# Nanobody replacements against the Buchnera hydrolase BU274

The target was BU274, an uncharacterized acyl-CoA thioester hydrolase from Buchnera aphidicola subsp. Acyrthosiphon pisum.

Target sequence: MSEKNKLPKGIIVLKTLSMPENINANGDIFGGWIMSQMDLGGAILAKEISGGKVATVRVDSINFLKSVSVGDIVNCYANCIKIGKSSIKINVEIWIKKIYSKPLGQYYCAAEAIFIYVAINKTGQPRELLPMSII

The binder was a 120-residue nanobody, numbered sequentially rather than by an antibody scheme.

Starting sequence: QVQLVESGGGLVQAGGSLRLSCAASGFTSSIHSMNWFRRAPGKEREFVAAIILSIGFKFYTDSVQGRFTISRDHAKNTVSLQMNSLRPEDTAVYYCAALRVIDDDPKSYWGQGTRVTVSA

Modelled complex:
Amino acid sequence: MSEKNKLPKGIIVLKTLSMPENINANGDIFGGWIMSQMDLGGAILAKEISGGKVATVRVDSINFLKSVSVGDIVNCYANCIKIGKSSIKINVEIWIKKIYSKPLGQYYCAAEAIFIYVAINKTGQPRELLPMSII
Amino acid sequence: QVQLVESGGGLVQAGGSLRLSCAASGFTSSIHSMNWFRRAPGKEREFVAAIILSIGFKFYTDSVQGRFTISRDHAKNTVSLQMNSLRPEDTAVYYCAALRVIDDDPKSYWGQGTRVTVSA
């Protein structure tokens, strides 16, 4: 799938910089750090929908589409695809704006994934997202 | 005292439109979401639509997607349900519900309902 003409889906939930502590020797950002930003960003949206605690249950897929260099803006976009009784399905995309690495000004999708969260109560048990039916 | 009051129900012919309103009062803390549920004769109450007030996200059950629109008044404690292209199977009592979530403890508050009848 070509990412050149793609536009971000959803809202920005996290904006940061790619920093040297998260790179390999070639200056590329480790995929694990990218994954952590995706989970953090998805959880932010999931918490807004839940109104409370959530837990990450599953990641259906992660596609690493392009490398990420040090010193660039990392924008995490999140879009809610579906809610279930307790579950929240979030599309998460990492978009990079090159402000340090060349070519400057380039904006592209570096990764995309589907994250599944569950709303949980005080004791860590799944809880319903919407009001229960009244008998 | 917490109150949710629905209005706007009535009799309408298939293909017609109705706009339901829900006014909420007496809440001492912010409402997380405003919701519409409905109960058709002989059936259990089912979810229709919701809006998460902090971020404006809207959710709809599949059978009403594209026909119904939930919206909030600027006053945040009033929500509407615009129902277009109504079908006889939309006949039900429609309930407004408010959800608060405090320390991960959800509490729901329900209105008395407003009847919608869609004639063939």
């Amino acid at each position: 799938m070509s990412e050149k003409n793609k536009l971000p889906k959803g809202i920005i939930v996290l904006k940061t910089l790619s920093m040297p502590e998260n790179i390999n020797a070639n200056g590329d950002i480790f995929g694990g750090w990218i994954m952590s930003q995706m989970d953090l960003g998805g959880a932010i949206l999931a918490k807004e929908i839940s109104g409370g605690k959530v837990a990450t249950v599953r990641v259906d897929s992660i596609n690493f589409l392009k490398s990420v260099s040090v010193g660039d803006i990392v924008n995490c976009y999140a879009n809610c695809i579906k809610i279930g009784k307790s579950s929240i399905k979030i599309n998460v995309e990492i978009w990079i704006k090159k402000i340090y690495s060349k070519p400057l000004g380039q904006y592209y999708c570096a990764a995309e994934a589907i994250f599944i969260y569950v709303a949980i109560n005080k004791t860590g048990q799944p809880r319903e997202l919407l009001p229960m039916s009244i008998i | 005292q917490v109150q949710l009051v629905e209005s706007g129900g009535g009799l309408v012919q298939a293909g017609g439109s109705l706009r339901l309103s829900c006014a909420a009062s007496g809440f001492t803390s912010s409402i997380h979401s405003m919701n519409w549920f409905r109960r058709a004769p002989g059936k259990e109450r089912e979810f229709v639509a919701a809006i998460i007030l902090s971020i404006g996200f809207k959710f709809y059950t599949d059978s009403v997607q594209g026909r119904f629109t939930i919206s909030r008044d600027h006053a945040k404690n009033t929500v509407s349900l615009q129902m277009n292209s109504l079908r006889p199977e939309d006949t039900a009592v429609y309930y407004c519900a408010a959800l608060r979530v405090i320390d991960d403890d959800p509490k729901s508050y329900w209105g008395q309902g407003t009847r919608v009848t869609v004639s063939a």

The site on the target comprised a helix and its following loop (Leu45 to Lys53), strand residues Cys80 and Ile83, and a long loop near the C-terminus containing Arg127, Leu130 and Pro131. Every verdict on binding, like every structure, came from prediction rather than measurement. Each mutant was made from, and compared with, the best design so far, called the incumbent.

## 1. N35L

Binder Asn35, in CDR1, rested against target Pro131. With leucine there, the mutant came out behind in the prediction. Leu35 touched target Leu130 instead, while binder Phe47 lost that residue, suggesting that the branched side chain disturbed its neighbours' packing.

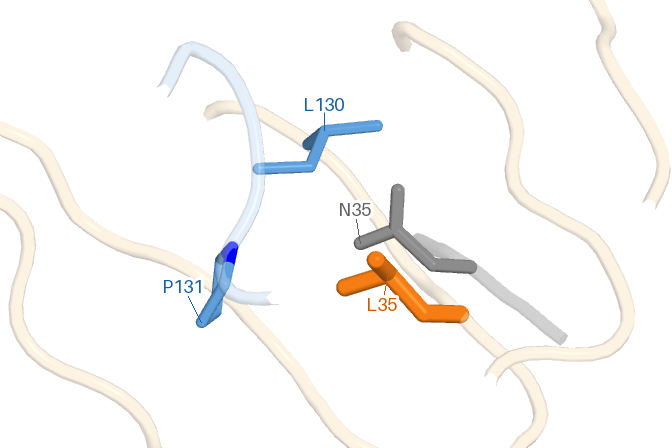
N35L beside target Leu130 and Pro131, with the old side chain gray, the new one orange and target residues blue. Dashes in these pictures mark polar contacts in a single prediction; some don't hold up in repeat predictions, and the text doesn't count them.

## 2. F59I

In CDR2, binder Phe59 spanned target Ile49, Cys80 and Ile83. The prediction put its isoleucine replacement behind the incumbent. Ile59 kept both target isoleucines but lost Cys80, and the binder shifted. Hydrophobicity alone apparently could not substitute for the ring's breadth.

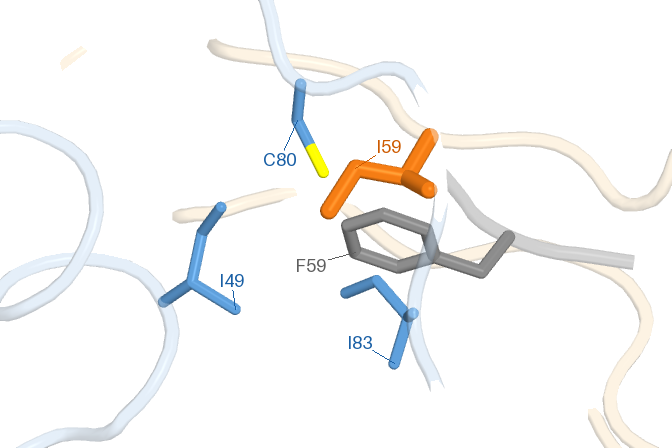
F59I with target Ile49, Cys80 and Ile83.

## 3. V101Q

Glutamine replaced binder Val101, a CDR3 residue lying against target Gly51. This mutant finished behind in the prediction. Gln101 found no lasting partner, and the nanobody moved, taking its Asn35 and Phe37 off target Pro131. Those combined losses may explain the result.

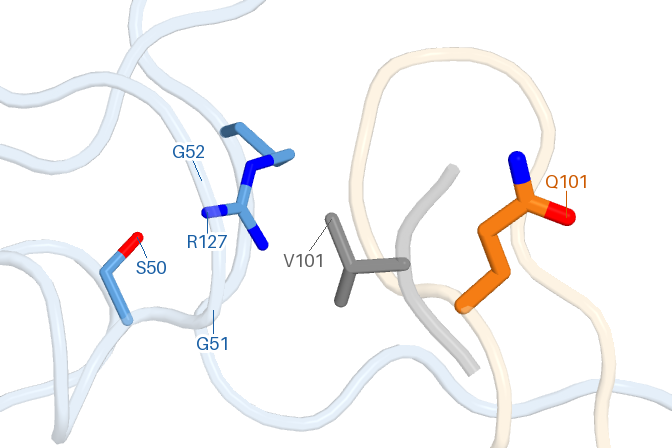
V101Q near target Ser50, Gly51, Gly52 and Arg127.

## 4. H32N

Binder His32, in CDR1, hydrogen-bonded to the backbone of target Ile49 and leaned on Ile49, Ser50 and Gly51. The asparagine mutant came out ahead in the prediction and became the incumbent.

Asn32 kept the hydrogen bond without the packing. Elsewhere, binder Phe59 traded target Ile49 and Cys80 for Leu130, binder Leu99 also reached Leu130, and binder Val101 met target Arg127. A smaller polar group plausibly preserved the hold on the helix while letting the binder settle against the long loop.

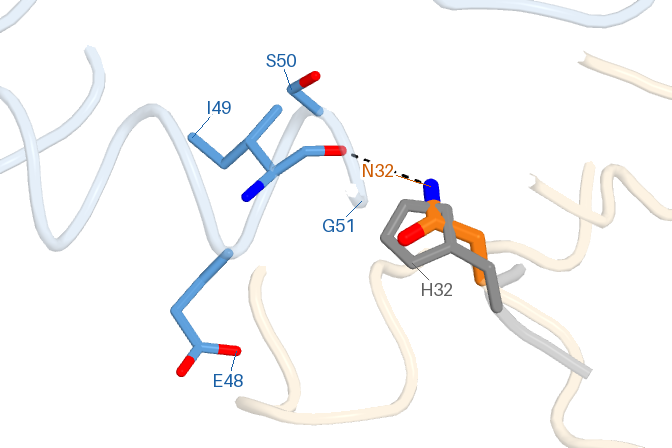
H32N with target Glu48, Ile49, Ser50 and Gly51.

## 5. L99Y

Tyrosine took the place of binder Leu99, which contacted target Leu130 and Pro131 from CDR3. In the prediction, the mutant fell behind. Tyr99 covered target Glu128 through Pro131 and hydrogen-bonded to the Glu128 backbone, but binder Asp104 lost its salt bridge to target Lys53. Accommodating the ring may have cost more than its contacts returned.

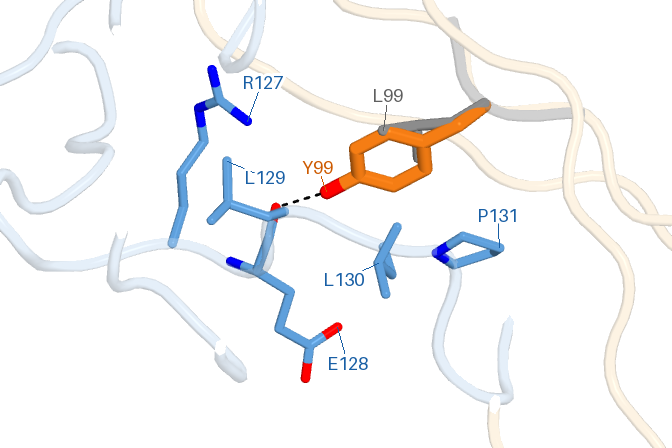
L99Y along target Arg127 through Pro131.

## 6. N35L

Leucine was tried at binder Asn35, still against target Pro131, this time with H32N present. It came out far behind in the prediction. Leu35 again moved to target Leu130, and the binder changed position, its Asn32 losing the bond to target Ile49 and its Phe37 leaving Pro131. Losses in both backgrounds suggested a poor local fit.

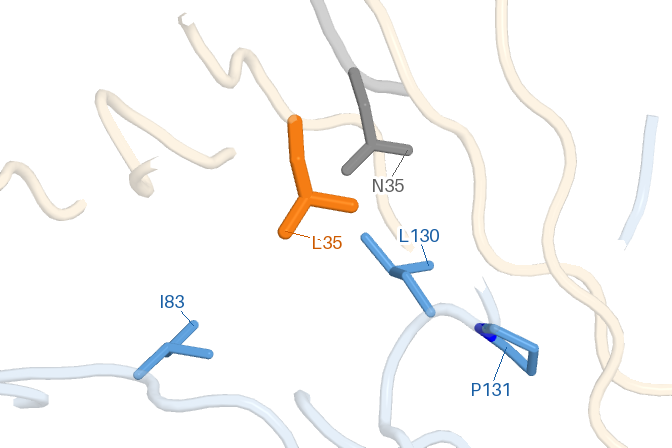
N35L with target Ile83, Leu130 and Pro131.

## 7. S108T

Binder Ser108, in CDR3, touched target Pro131 and hydrogen-bonded to the Met132 backbone. Threonine came out about level in the prediction and was not kept. Thr108 retained the proline contact but not the bond. New hydrogen bonds from binder Arg45 to target Ser133 and Ile134 may have compensated.

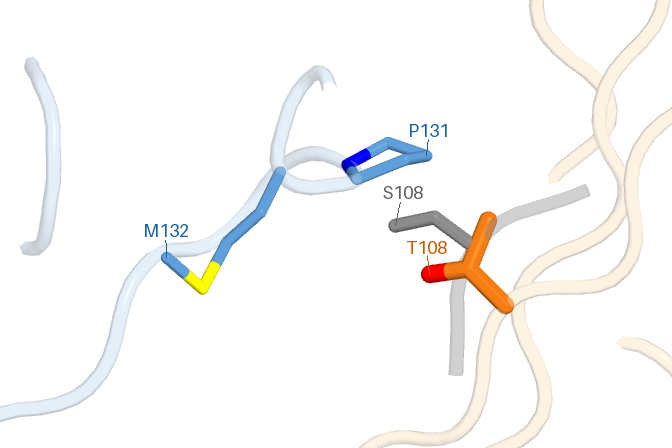
S108T beside target Pro131 and Met132.

## 8. N32R

Arginine replaced binder Asn32, the hydrogen-bond partner of the target's Ile49 backbone. The mutant was probably behind the incumbent in the prediction. Arg32 bonded to the backbone of target Lys47 and formed a salt bridge with Glu48, but the pose changed, and binder Asn35 and Phe37 slid from target Pro131 to Leu130. The side chain may have been too long for the earlier arrangement.

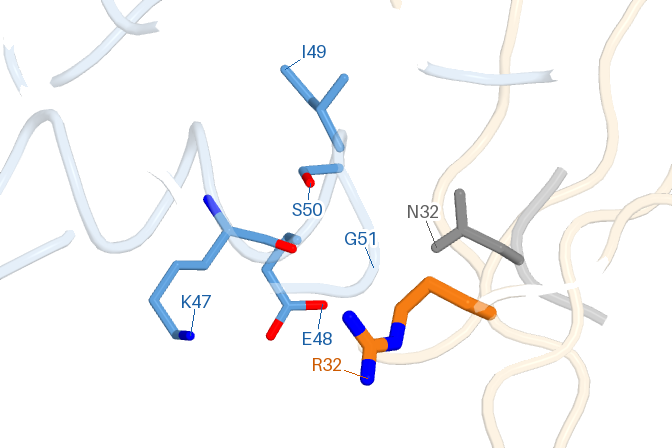
N32R with target Lys47 through Gly51.

## 9. F59R

Binder Phe59, now lying on target Ile83 and Leu130, was changed to arginine. The incumbent stayed ahead in the prediction. Arg59 kept both partners and added a hydrogen bond to the Ile83 backbone, so the contacts did not explain the setback. Together with F59I, it hinted at a preference for an aromatic ring.

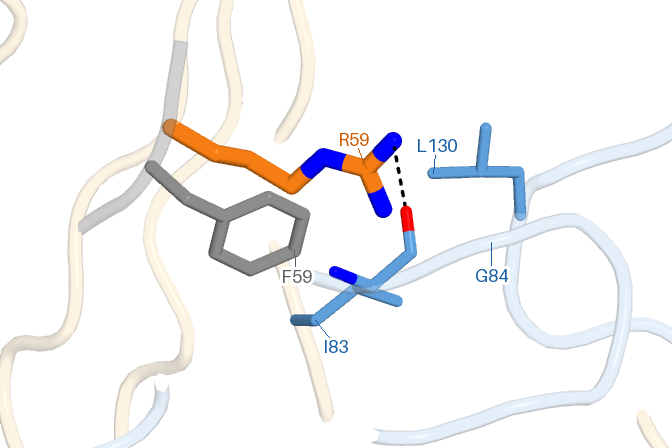
F59R near target Ile83, Gly84 and Leu130.

## 10. I102V

Binder Ile102, in CDR3, had no consistent contact with the target. Shortening it to valine left the mutant roughly even in the prediction, and the incumbent stood. Val102 likewise had no partner, so the missing methyl group probably mattered little.

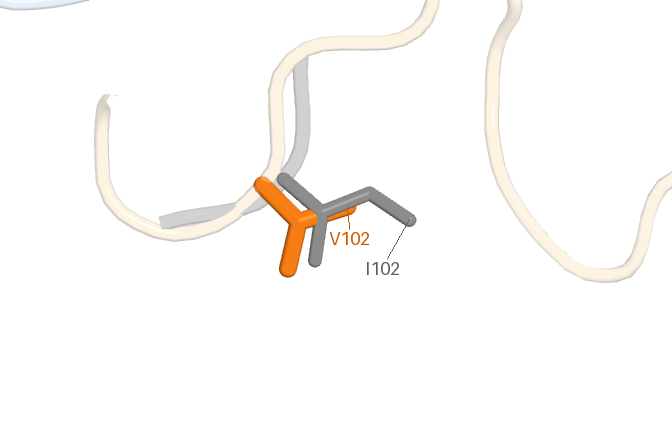
I102V, with no target residue near enough to draw.

## 11. A97Y

At the base of CDR3, binder Ala97 set its methyl group against target Pro131. Tyrosine there landed far behind in the prediction. The mutant could not be placed reliably on the target, leaving no contacts to interpret. Most likely the ring overfilled the space needed by the target's proline.

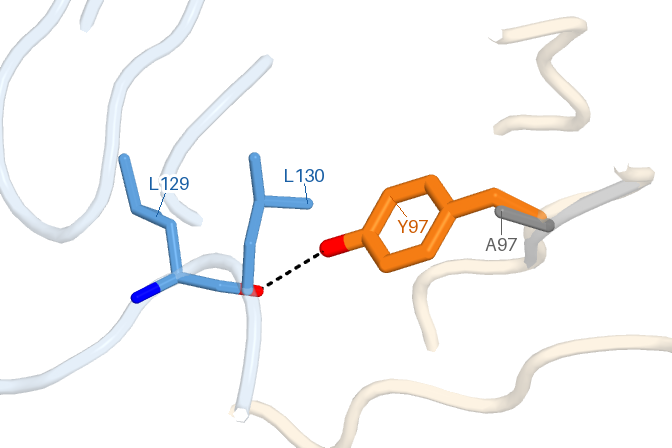
A97Y with target Leu129 and Leu130, the old binder overlaid on the new pose.

## 12. S30G

Glycine replaced binder Ser30, a CDR1 residue without a lasting target contact. The mutant edged slightly ahead in the prediction, so S30G joined H32N in the incumbent. Gly30 had no partner either, while binder Leu99 gained target Leu129 and binder Asp103 lost target Lys122. Glycine's backbone freedom might have eased the loop, but no direct contact explained the gain.

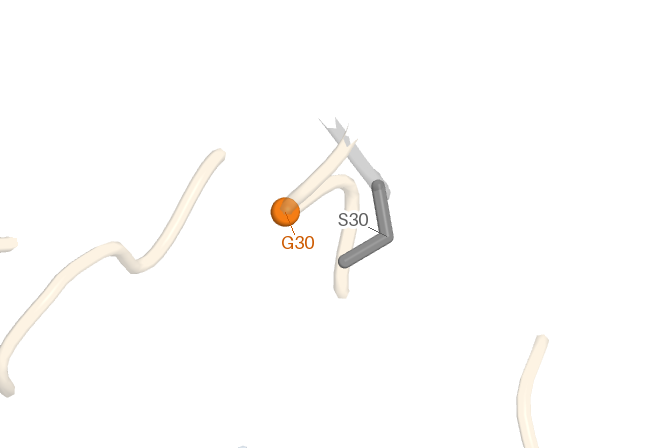
S30G, the old binder overlaid on the new pose, with no target residue near enough to draw.

## 13. L99R

Binder Leu99 now lay along target Leu129, Leu130 and Pro131. The prediction placed its arginine replacement far behind. Arg99 kept that packing and hydrogen-bonded to the backbones of target Ser50, Glu128 and Leu129, but brought its positive charge close to target Arg127. Repulsion and the cost of burying a charge probably outweighed the bonds. As with tyrosine, a larger, more polar residue seemed ill suited.

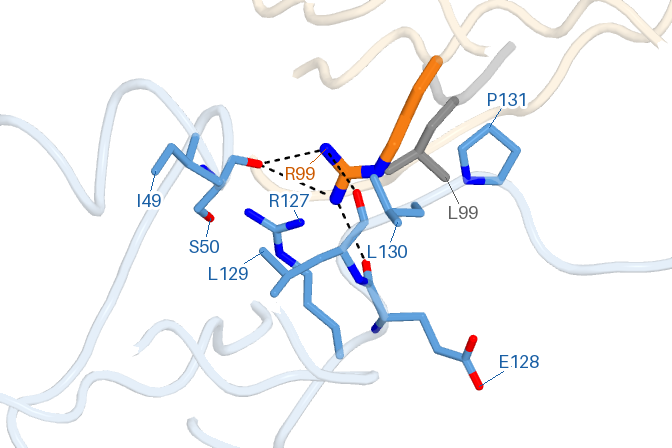
L99R among target Ile49, Ser50 and Arg127 through Pro131.

## 14. P106S

In CDR3, binder Pro106 sat against target Arg127 and Glu128. With serine, the mutant came out behind in the prediction. Ser106 held only Arg127. Binder Asp104 lost its salt bridge to target Lys53, and binder Ser108 and Trp110 lost their bonds to the target's Met132 backbone. Proline's rigidity may have kept these neighbours aligned.

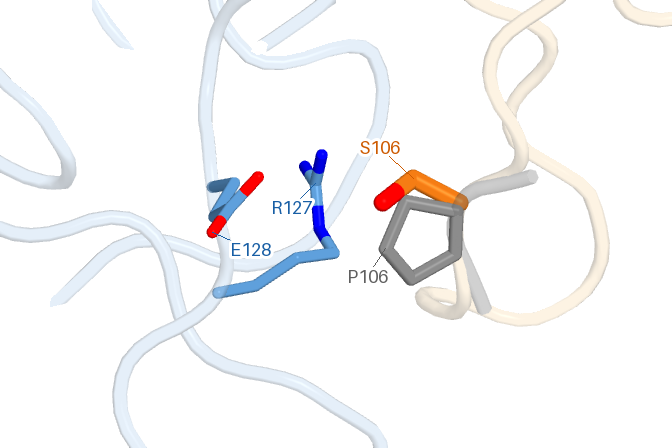
P106S beside target Arg127 and Glu128.

## 15. V101Q

Binder Val101, which touched target Arg127 in this incumbent, was changed to glutamine. The two designs ran about level in the prediction, and valine stayed. Gln101 lay against target Gly51 and bonded to its backbone in a shifted pose. That bond, absent in the earlier V101Q mutant, may have offset the losses this time.

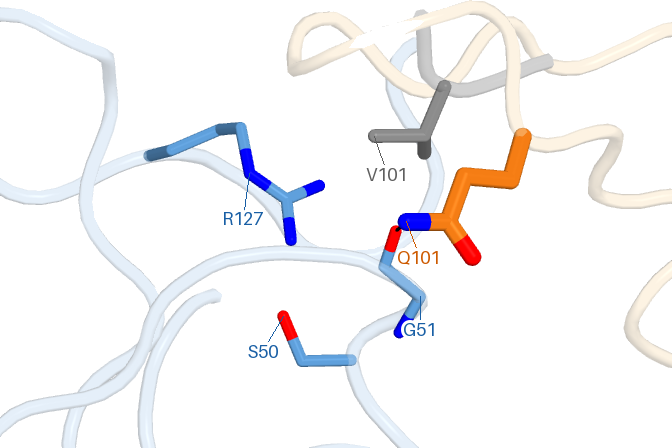
V101Q with target Ser50, Gly51 and Arg127.

## 16. N35Q

Glutamine lengthened binder Asn35, the neighbour of target Pro131, by one methylene group. This mutant dropped far behind in the prediction. Gln35 still touched the proline, but binder Leu99 lost target Leu129 and Leu130. Since both leucine and a longer amide had fared poorly, space here was probably tight regardless of polarity.

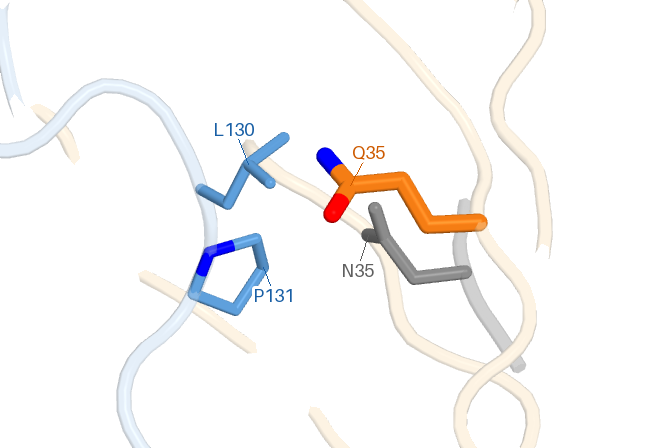
N35Q beside target Leu130 and Pro131.

## 17. P106Y

Tyrosine replaced binder Pro106, which contacted target Arg127 and Glu128. The incumbent finished far ahead in the prediction. Tyr106 touched and hydrogen-bonded to Arg127, but the nanobody was displaced, its Asn35 and Phe37 moving from target Pro131 to Leu130. Added bulk probably compounded the loss of proline's constraint.

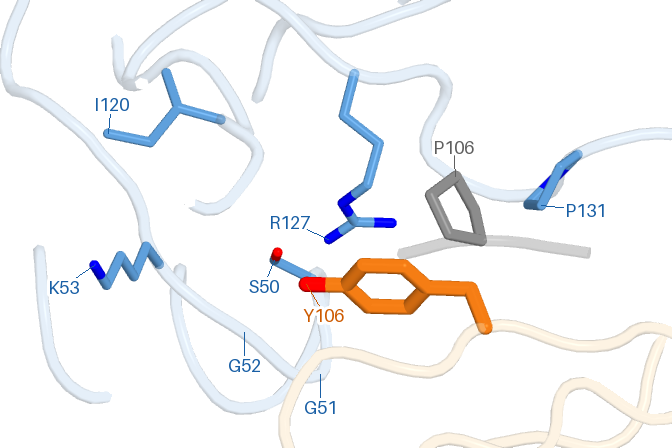
P106Y with target Ser50 through Lys53, Ile120, Arg127 and Pro131.

## 18. F57L

Binder Phe57, in CDR2, rested on target Cys80. Leucine brought the mutant out ahead in the prediction, and the replacement was carried forward. Leu57 contacted target Ile49 instead, and the only loss elsewhere was a bond from binder Asn32 to the target's Gly51 backbone. The smaller aliphatic side chain probably fitted the helix better than the ring had fitted the strand.

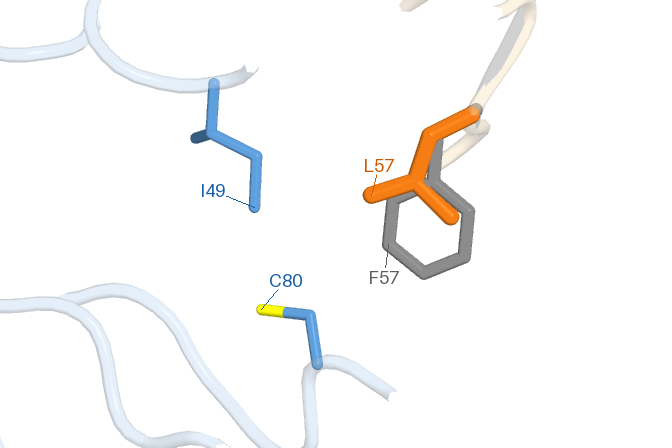
F57L with target Ile49 and Cys80.

## 19. I52L

Binder Ile52, another CDR2 residue against target Ile49, was exchanged for its isomer leucine. The mutant ended behind in the prediction and was set aside. Leu52 still touched Ile49, and contacts were added elsewhere, so the contacts offered no explanation. Isoleucine's branching closer to the backbone may simply have fitted better.

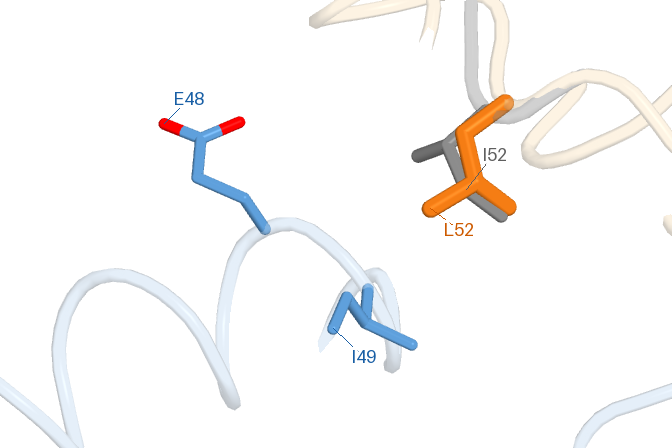
I52L near target Glu48 and Ile49.

## The final design and what the target favored

The best design carried S30G, H32N and F57L. It came out far ahead of the start in the prediction, with a confidently modelled interface.

Final sequence: QVQLVESGGGLVQAGGSLRLSCAASGFTSGINSMNWFRRAPGKEREFVAAIILSIGLKFYTDSVQGRFTISRDHAKNTVSLQMNSLRPEDTAVYYCAALRVIDDDPKSYWGQGTRVTVSA

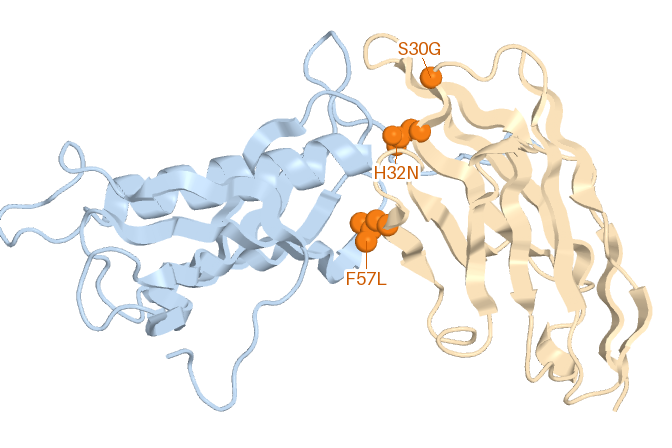
The whole final complex, with the target pale blue, the binder pale orange and side chains differing from the start as orange spheres.

The predictions favored a close fit around target Pro131, supplied by binder Asn35, Phe37, Ala97, Leu99, Ser108 and Trp110, with binder Phe47 on neighbouring Leu130. Among the residues tried, they preferred a short amide at binder position 35, a very small side chain at 97 and a medium hydrophobic one at 99, while 108 accepted serine or threonine. Proline was favored at 106, possibly because it supported the salt bridge from binder Asp104 to target Lys53 and the bonds to the target's Met132 backbone. Binder Phe37, Phe47, Asp104 and Trp110 were never varied, so their roles rested on modelled contacts alone.

At the target's helix and strand, the predictions favored a compact hydrogen-bonding residue at binder position 32, isoleucine at 52 and leucine at 57, all meeting target Ile49. They also favored an aromatic ring at binder position 59, over target Cys80 and Ile83. Away from the contacts, glycine at binder position 30 helped slightly.

The predictions disfavored extra bulk around target Pro131, a positive charge at binder position 99 near target Arg127, and loss of the CDR3 proline. Arginine and tyrosine replacements often added hydrogen bonds without coming out ahead. The favored binder instead used side chains sized to the available surface and kept its hold on both the helix and the long loop.